# Designing a minibinder for a MoaD-related domain

The surface that the binder covers includes an exposed strand and its adjoining turn, a glycine-containing loop that runs into a helix, and a stretch near the end of the chain. It belongs to a molybdopterin cofactor biosynthesis MoaD-related C-terminal domain-containing protein from Chloroflexota.

Target sequence: MDADRTSVRLSLRGIGAWLVTAYLTELGGQEMEPGLVVGDGWQARVAAGEPVNIGAIRLGVTGVEFSGPAAAIAAARAAFEKKALRAGG

Starting binder, 90 residues: SGPEIFEFGKAQQERVAKVIAKLEKLEGKLSDDELARLAIRELADLLSESVRERFLKAAREAMEKGYILNLEEDEEGRQRAYFTPKGEQQ

The two are predicted to dock like this:
């Protein structure tokens, strides 16, 4: 079990930390401190990343790092990405 | 002093994200100018009528000057927009 712990980092363009945290909370997470959301078997660290450009448009980036047992973070990540795709991310 | 800031409310945050996703899907298919104009038009629709006209005026001036449209989160977690010269990202 512990040997299966892993970490996955996502970068989200144009979705702010507030909305990311809201999605993680909808998945059952609880914000334990600024930028740290903890769910059943997973945690996610939310932080600003380096801005990126799409042509003449500069976008803020939000980074999300899921940590925990591989199966738990795979499920949490898939559910999170589904919400982020609905928002267009 | 600094550039005018155009804020989008919390209720509009998912709509801003949808605009950005559309831009990402069209990157490489539209020119940089076309992408910026699409973004400006889509974002303007999310602003109140009184703010929209100021945004469109600022956007026209920015496009004429070759400025960058910036979309970034404020301290309260809301997306906001502003225009800066290329090479000056604030």
């Amino acid at each position: 079990m512990d040997a299966d712990r892993t970490s996955v980092r996502l970068s989200l363009r144009g979705i702010g930390a507030w909305l990311v945290t809201a999605y993680l909370t909808e998945l059952g997470g609880q914000e334990m401190e600024p930028g740290l959301v903890v769910g059943d078997g997973w945690q996610a660290r939310v932080a600003a990343g380096e801005p990126v450009n799409i042509g003449a448009i500069r976008l803020g980036v939000t980074g999300v790092e899921f940590s925990g047992p591989a199966a738990a973070i795979a499920a949490a990540r898939a559910a999170f990405e589904k919400k982020a795709l609905r928002a267009g991310g | 002093s600094g550039p005018e800031i155009f804020e989008f409310g919390k209720a509009q945050q998912e709509r801003v994200a949808k605009v950005i996703a559309k831009l990402e899907k069209l990157e490489g298919k539209l020119s940089d100018d076309e992408l910026a104009r699409l973004a400006i038009r889509e974002l303007a629709d999310l602003l109140s009528e009184s703010v929209r006209e100021r945004f469109l005026k600022a956007a026209r001036e920015a496009m004429e000057k070759g400025y960058i449209l910036n979309l970034e989160e404020d301290e309260e977690g809301r997306q906001r927009a502003y225009f800066t010269p290329k090479g000056e990202q604030q």

At the outset, the binder's first helix lies across target Arg13, Trp18, Leu19 and Tyr23, while its second strand pairs with the backbone of target Ala56, Arg58 and Gly60. Nothing here is measured in a lab: every structure and every effect comes from computation.

Each candidate is made from the template, meaning the best design so far, and is compared with it. Mutations always refer to the binder.

## The first helix and the target's turn

What does E27D do, given that binder Glu27 sits in a loop resting against target Ile54?

Prediction: The mutation is computed to be neutral, and the starting design remains the template. Asp27 still meets target Ile54, so the shorter acid appears to do the same job.

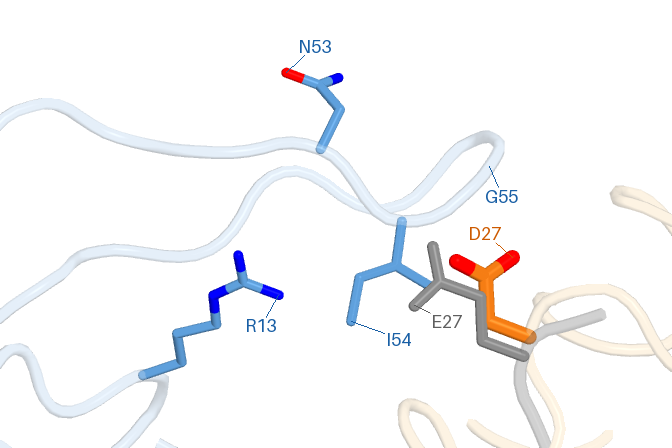
E27D is shown with the old side chain in gray, the new one in orange, and target Arg13, Asn53, Ile54 and Gly55 in blue. The close-ups each come from a single predicted structure, whose polar contacts are dashed; some don't hold up in repeat predictions, and the text doesn't count them.

In the binder's first helix, Lys18 touches target Ala87 and shares a backbone hydrogen bond with it, while Ile20 lies against target Gly14 and Leu59. How does a candidate with K18A and I20A fare?

Prediction: It is favored by the calculation and becomes the template. Ala18 has no lasting contact, and Ala20 keeps the partners that isoleucine had. Elsewhere, binder Glu72 gains a salt bridge to target Arg58, and binder Gly77 gains backbone hydrogen bonds to target Ala17 and Trp18. Smaller side chains may let the binder settle differently, but neither mutation can be credited alone.

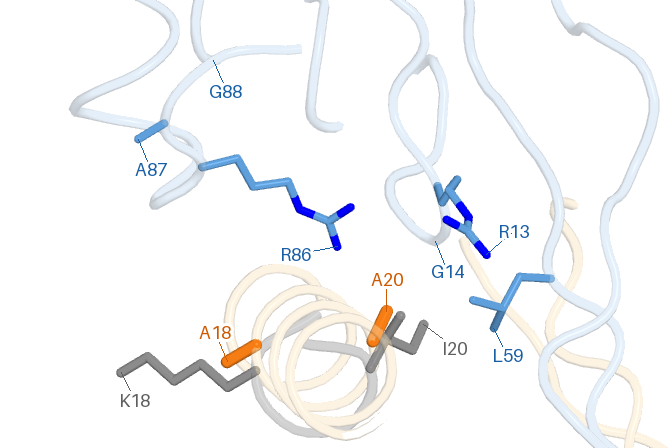
K18A and I20A appear with target Gly14, Leu59 and Ala87.

Binder Asp32, in the second helix, leans on target Gly55. What happens when D32N removes its charge?

Prediction: The calculation finds little difference, so Asp32 stays. Asparagine has a similar shape and makes the same contact, which suggests that charge matters little here.

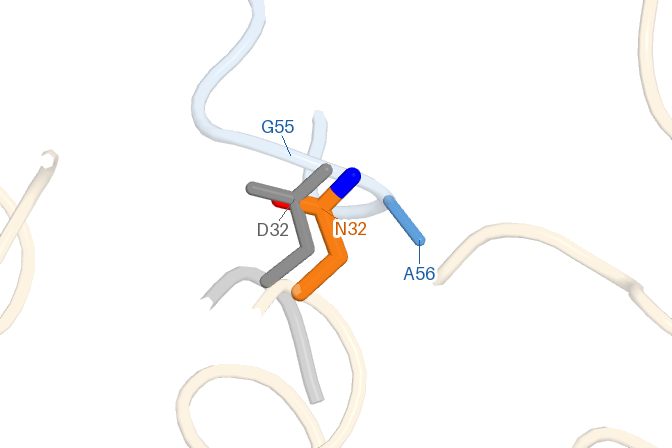
D32N is drawn beside target Gly55 and Ala56.

What follows from L23F, where the binder's first helix presents Leu23 to target Ile57?

Prediction: Expected binding is about the same, and the template keeps leucine. Phe23 reaches target Ile54 as well as Ile57, as does binder Leu35, but binder Leu69 loses touch with Ile57. The hydrophobic packing may simply be redistributed.

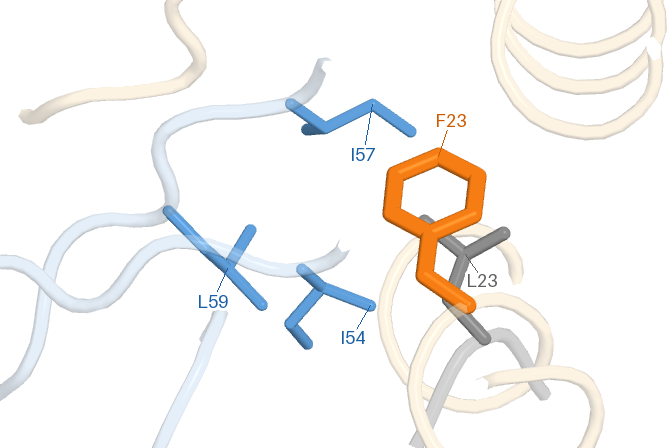
L23F is shown with target Ile54, Ile57 and Leu59.

Binder Leu35, in the second helix, only grazes target Ile54 and Ile57. How does L35F compare?

Prediction: It is neither favored nor disfavored by the calculation and is set aside. The ring settles against target Ile54, Gly55 and Ile57, while binder Asp32 loses its contact with Gly55, so gain and loss may cancel.

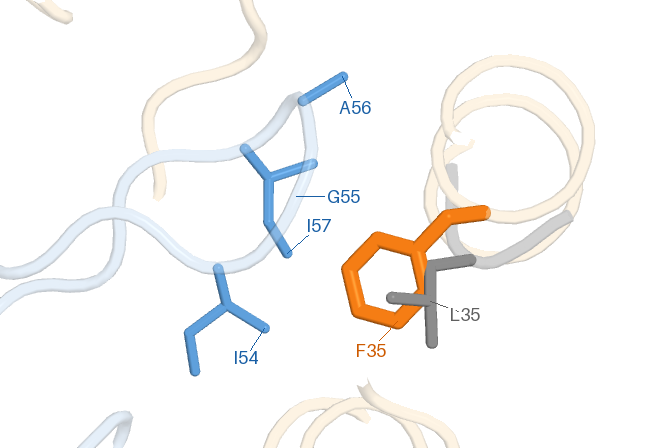
L35F appears beside the target stretch from Ile54 to Ile57.

Back in the first helix, binder Ala20 sits against target Gly14 and Leu59. What is the effect of A20V?

Prediction: The computed result is level with the template, which retains alanine. Valine keeps those contacts and adds target Arg13. There seems to be room for a small branched side chain, but no need for one.

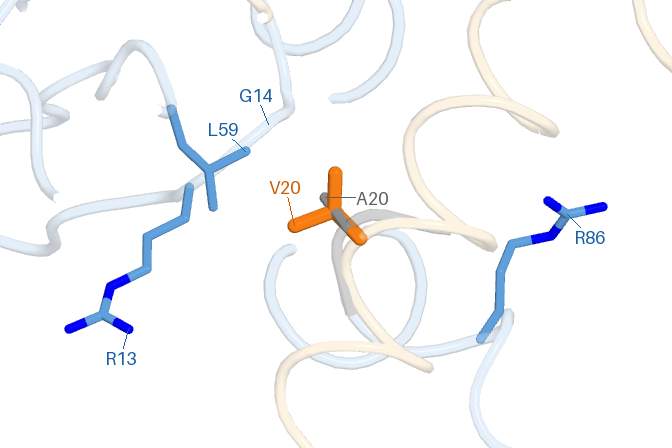
A20V is drawn with target Arg13, Gly14, Leu59 and Arg86.

Binder Glu24, also in the first helix, forms a salt bridge with target Arg13 and touches target Ile54. What does E24I bring?

Prediction: This candidate is expected to be a stronger binder and takes over as the template. Ile24 gives up the salt bridge and lies against target Arg13 and Leu59, while binder Leu35 closes onto target Ile54 and Ile57. A likely explanation is that leucine and the aliphatic stem of arginine form a patch better suited to a hydrophobic partner.

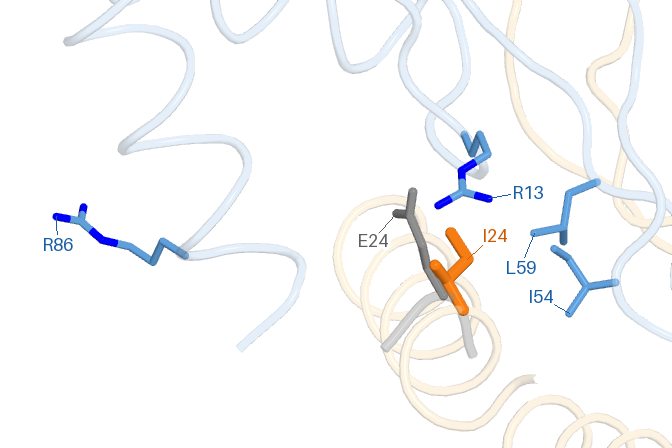
E24I is shown among target Arg13, Ile54, Leu59 and Arg86.

Earlier in that helix, binder Ala17 makes only glancing contact with target Gly14, Ile15, Leu19 and Ala87. How does A17N turn out?

Prediction: The mutation is computed to be favorable and joins the template. Asn17 nestles against target Ile15 and Leu19 and hydrogen-bonds to target Arg86 and the backbone of target Ala84. An amide can both donate and accept hydrogen bonds, which probably suits this partly polar site. Binder Glu27 also gains a salt bridge to target Arg13.

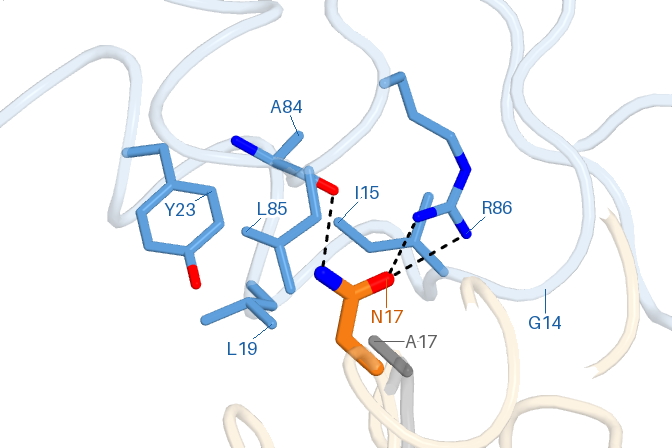
A17N appears with target Ile15, Leu19, Ala84 and Arg86.

## Polar contacts with the target's backbone

Binder Glu73, in the second strand, touches target Gly16 and hydrogen-bonds to the backbone of target Ala17. What does E73Q change?

Prediction: Computed binding hardly moves, and Glu73 is retained. Glutamine preserves those contacts and adds hydrogen bonds to target Thr62 and the backbone of target Val61. These may do little more than replace bonds to water.

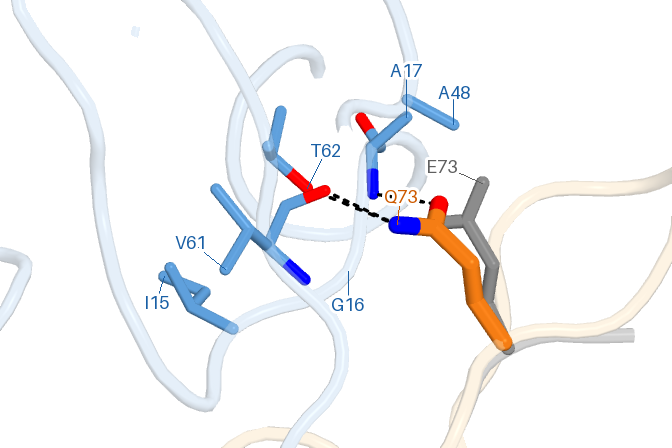
E73Q is drawn with target Gly16, Ala17, Val61 and Thr62.

How does D32S fare, shortening the second-helix aspartate that rests on target Gly55?

Prediction: The calculation treats it as a tie, leaving the template unchanged. Ser32 trades that contact for a hydrogen bond to the backbone of target Ala56. Small polar side chains seem interchangeable at this position.

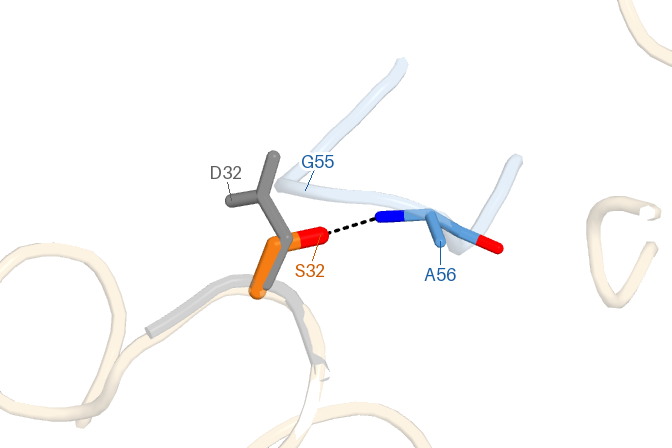
D32S is shown next to target Gly55 and Ala56.

Binder Asn17 touches target Ile15 and Leu19 and hydrogen-bonds to target Ala84 and Arg86, while binder Gln79, in the third strand, hydrogen-bonds to the backbone of target Gly14. What comes of N17D together with Q79L?

Prediction: A much weaker binder is expected, and both mutations are discarded. Asp17 keeps its packing and forms a salt bridge with target Arg86, but loses the bond to Ala84, presumably because a carboxylate has no hydrogen to donate. Leu79 finds no stable partner. Binder Glu27 also loses its salt bridge, and binder Leu35 leaves target Ile54 and Ile57. This candidate alone cannot show which mutation is responsible.

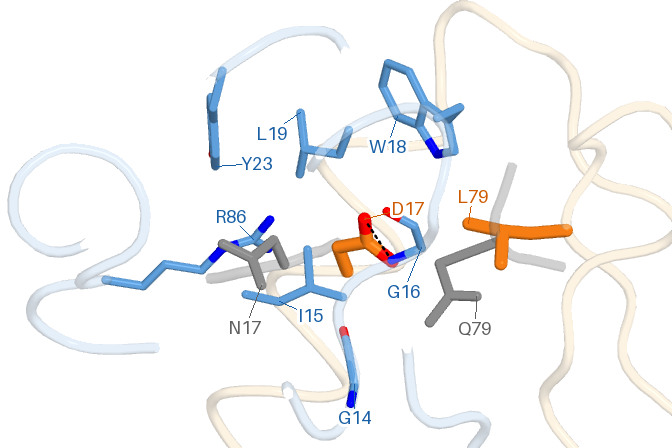
N17D and Q79L appear with target Gly14, Ile15, Leu19 and Arg86.

## Around target Ile54 and Ile57

Binder Leu23 contacts target Ile57 from the first helix. What happens when L23I moves the side chain's branch point?

Prediction: No real change in binding is expected, so leucine stays. Ile23 touches both target Ile54 and Ile57, while binder Leu35 loses them. The two binder positions may be sharing one small hydrophobic patch.

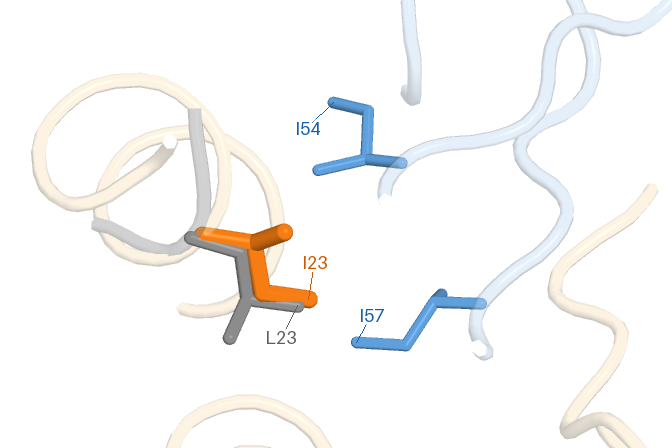
L23I is drawn beside target Ile54 and Ile57.

Binder Leu35 lies on target Ile54 and Ile57, and binder Leu69, in the second strand, pairs with the backbone of target Ala56 and Arg58. How do L35Y and L69V perform together?

Prediction: The pair is computed to be neutral and is not carried forward. Tyr35 covers the same isoleucines, and Val69 preserves the backbone pairing. Target Ile57 gains binder Val69 and Ala39 as neighbors but loses binder Leu23, apparently an even exchange.

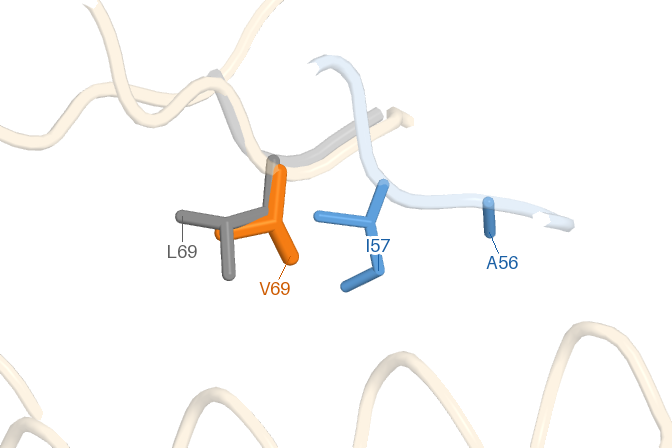
L69V is shown with target Ala56 and Ile57.

Next door in the strand, binder Ile68 rests against target Ala56 and Arg58. What does I68V do?

Prediction: Candidate and template come out alike in the calculation, and Ile68 remains. Val68 touches target Ile57 and Arg58. Both side chains are beta-branched and suit a strand, which may explain the tolerance.

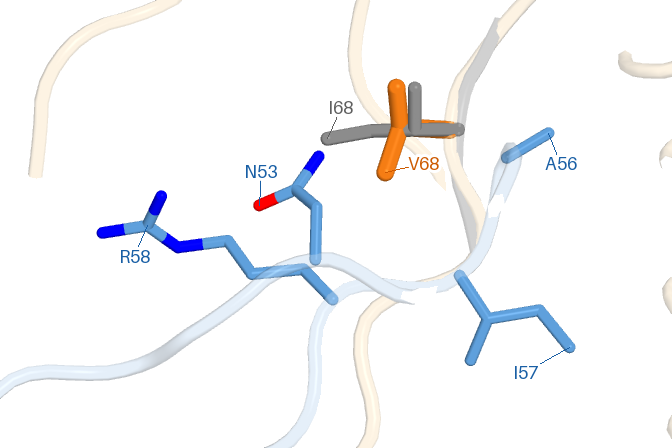
I68V appears with target Ala56, Ile57 and Arg58.

## Along the binder's strands

What does Q79L do by itself, replacing the glutamine that hydrogen-bonds to the backbone of target Gly14?

Prediction: Modelled binding is essentially unchanged, and the template keeps Gln79. Leucine loses the hydrogen bond but lies against target Ile15 and Gly16. This points to N17D, alone or in combination with Q79L, as the cause of the earlier large setback.

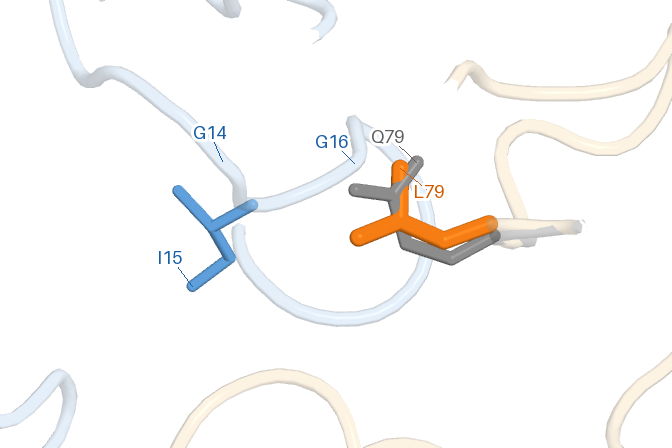
Q79L is drawn with target Gly14, Ile15 and Gly16.

Binder Asn70, in the second strand, lies alongside target Arg58. How does N70W compare?

Prediction: The calculation has no clear preference, so asparagine stays. Trp70 also contacts Arg58, but binder Ile68 loses its contact with that arginine and binder Glu72 loses its salt bridge. The large ring may merely displace the arginine's other partners.

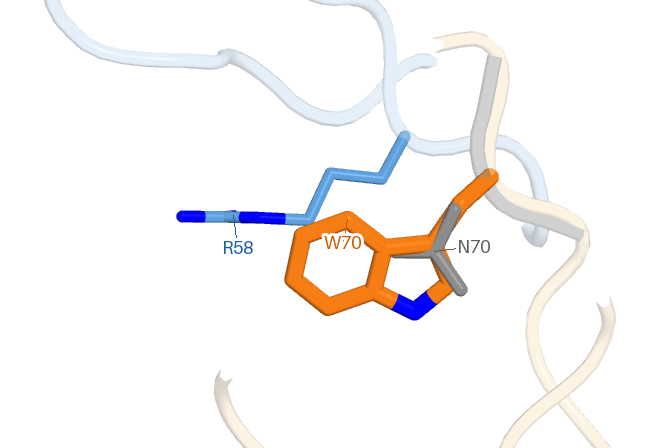
N70W is shown beside target Arg58.

In the third strand, binder Gly77 makes backbone hydrogen bonds with target Ala17 and Trp18. What is the effect of G77A?

Prediction: This candidate is expected to bind about as well as the template and does not replace it. Ala77 keeps the bonds and adds packing against both residues, while binder Asn70 and Glu73 lose packing elsewhere. The methyl group seems to fit without net benefit.

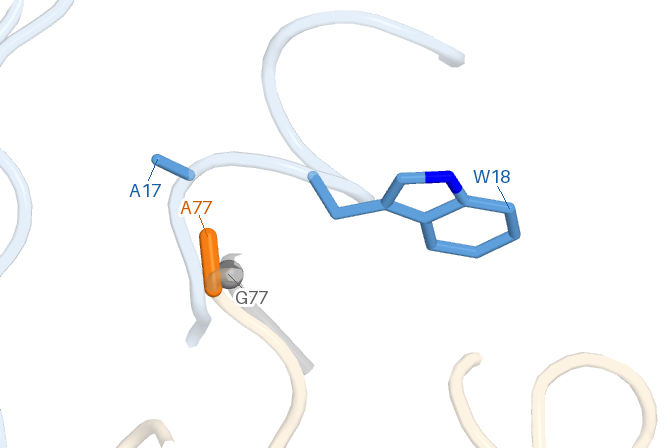
G77A appears with target Ala17 and Trp18.

Binder Asn70 touches target Arg58, and binder Arg78, in the third strand, lies on target Trp18. What results from N70I with R78Y?

Prediction: Together they make little computed difference, and neither is adopted. Each new side chain keeps its predecessor's partner. As with N70W, target Arg58 loses binder Ile68 and Glu72, which might offset any gain in packing.

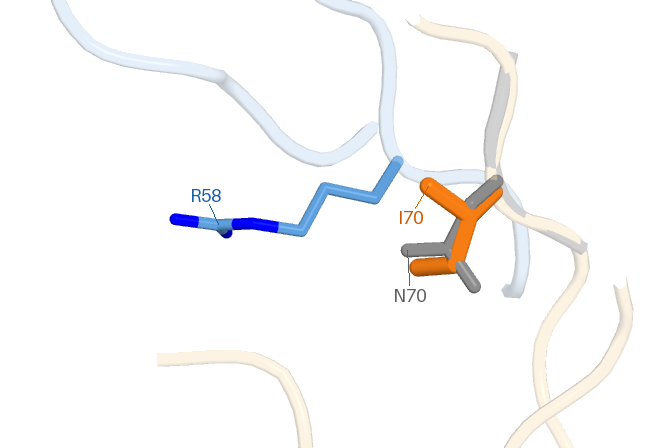
N70I is drawn next to target Arg58.

How does I68S fare, putting a small polar residue where binder Ile68 meets target Ala56 and Arg58?

Prediction: It is computed to be neutral, and the template stands. Ser68 only brushes target Ala56, and binder Asn70 loses touch with target Arg58. The contacts do not explain why these losses cost so little.

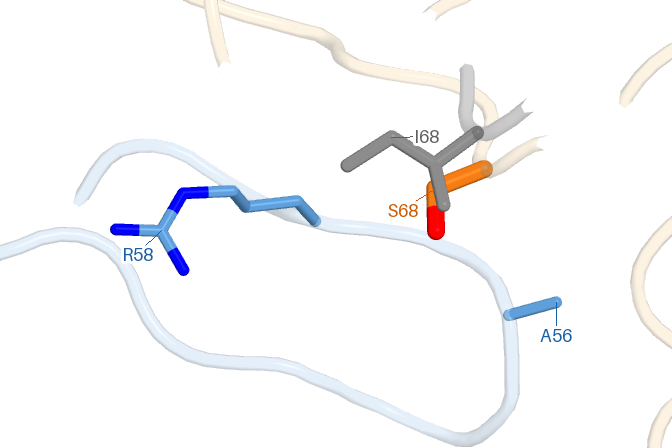
I68S is shown with target Ala56 and Arg58.

## The interface as a whole

The best design carries A17N, K18A, I20A and E24I. It is expected to be a much stronger binder than the starting design, and its interface is predicted with confidence.

Final sequence: SGPEIFEFGKAQQERVNAVAAKLIKLEGKLSDDELARLAIRELADLLSESVRERFLKAAREAMEKGYILNLEEDEEGRQRAYFTPKGEQQ

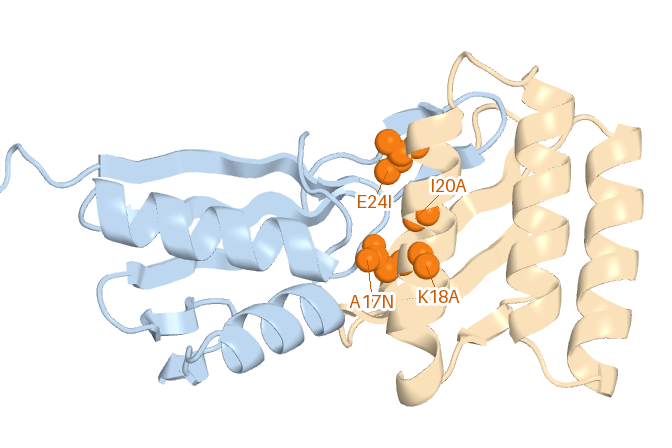
The final complex is shown with the target in pale blue, the binder in pale orange, and the side chains that differ from the start as orange spheres.

In the binder's first helix, the predictions favor an amide at position 17, able to touch target Ile15 and Leu19 while hydrogen-bonding to target Ala84 and Arg86. At position 24 they prefer hydrophobic isoleucine to glutamate, facing target Arg13 and Leu59. Alanines at 18 and 20 are favored as a pair, and valine is tolerated at 20.

The modelled strands attach largely through their backbone: binder positions 69 and 71 pair with target Ala56, Arg58 and Gly60, and a small residue at 77 pairs with target Ala17 and Trp18. Binder Lys10, Gln13 and Arg78 surround target Trp18, and binder Glu14 meets target Tyr23, though of these only Arg78 is varied. Several hydrophobic or aromatic side chains serve equally at 23 and 35, as do small polar ones at 32.

The predictions argue against aspartate at binder position 17, at least alongside leucine at 79, despite its salt bridge. They also offer no reason to add bulk around target Ile54, Ile57 or Arg58, where new contacts tend to replace existing ones.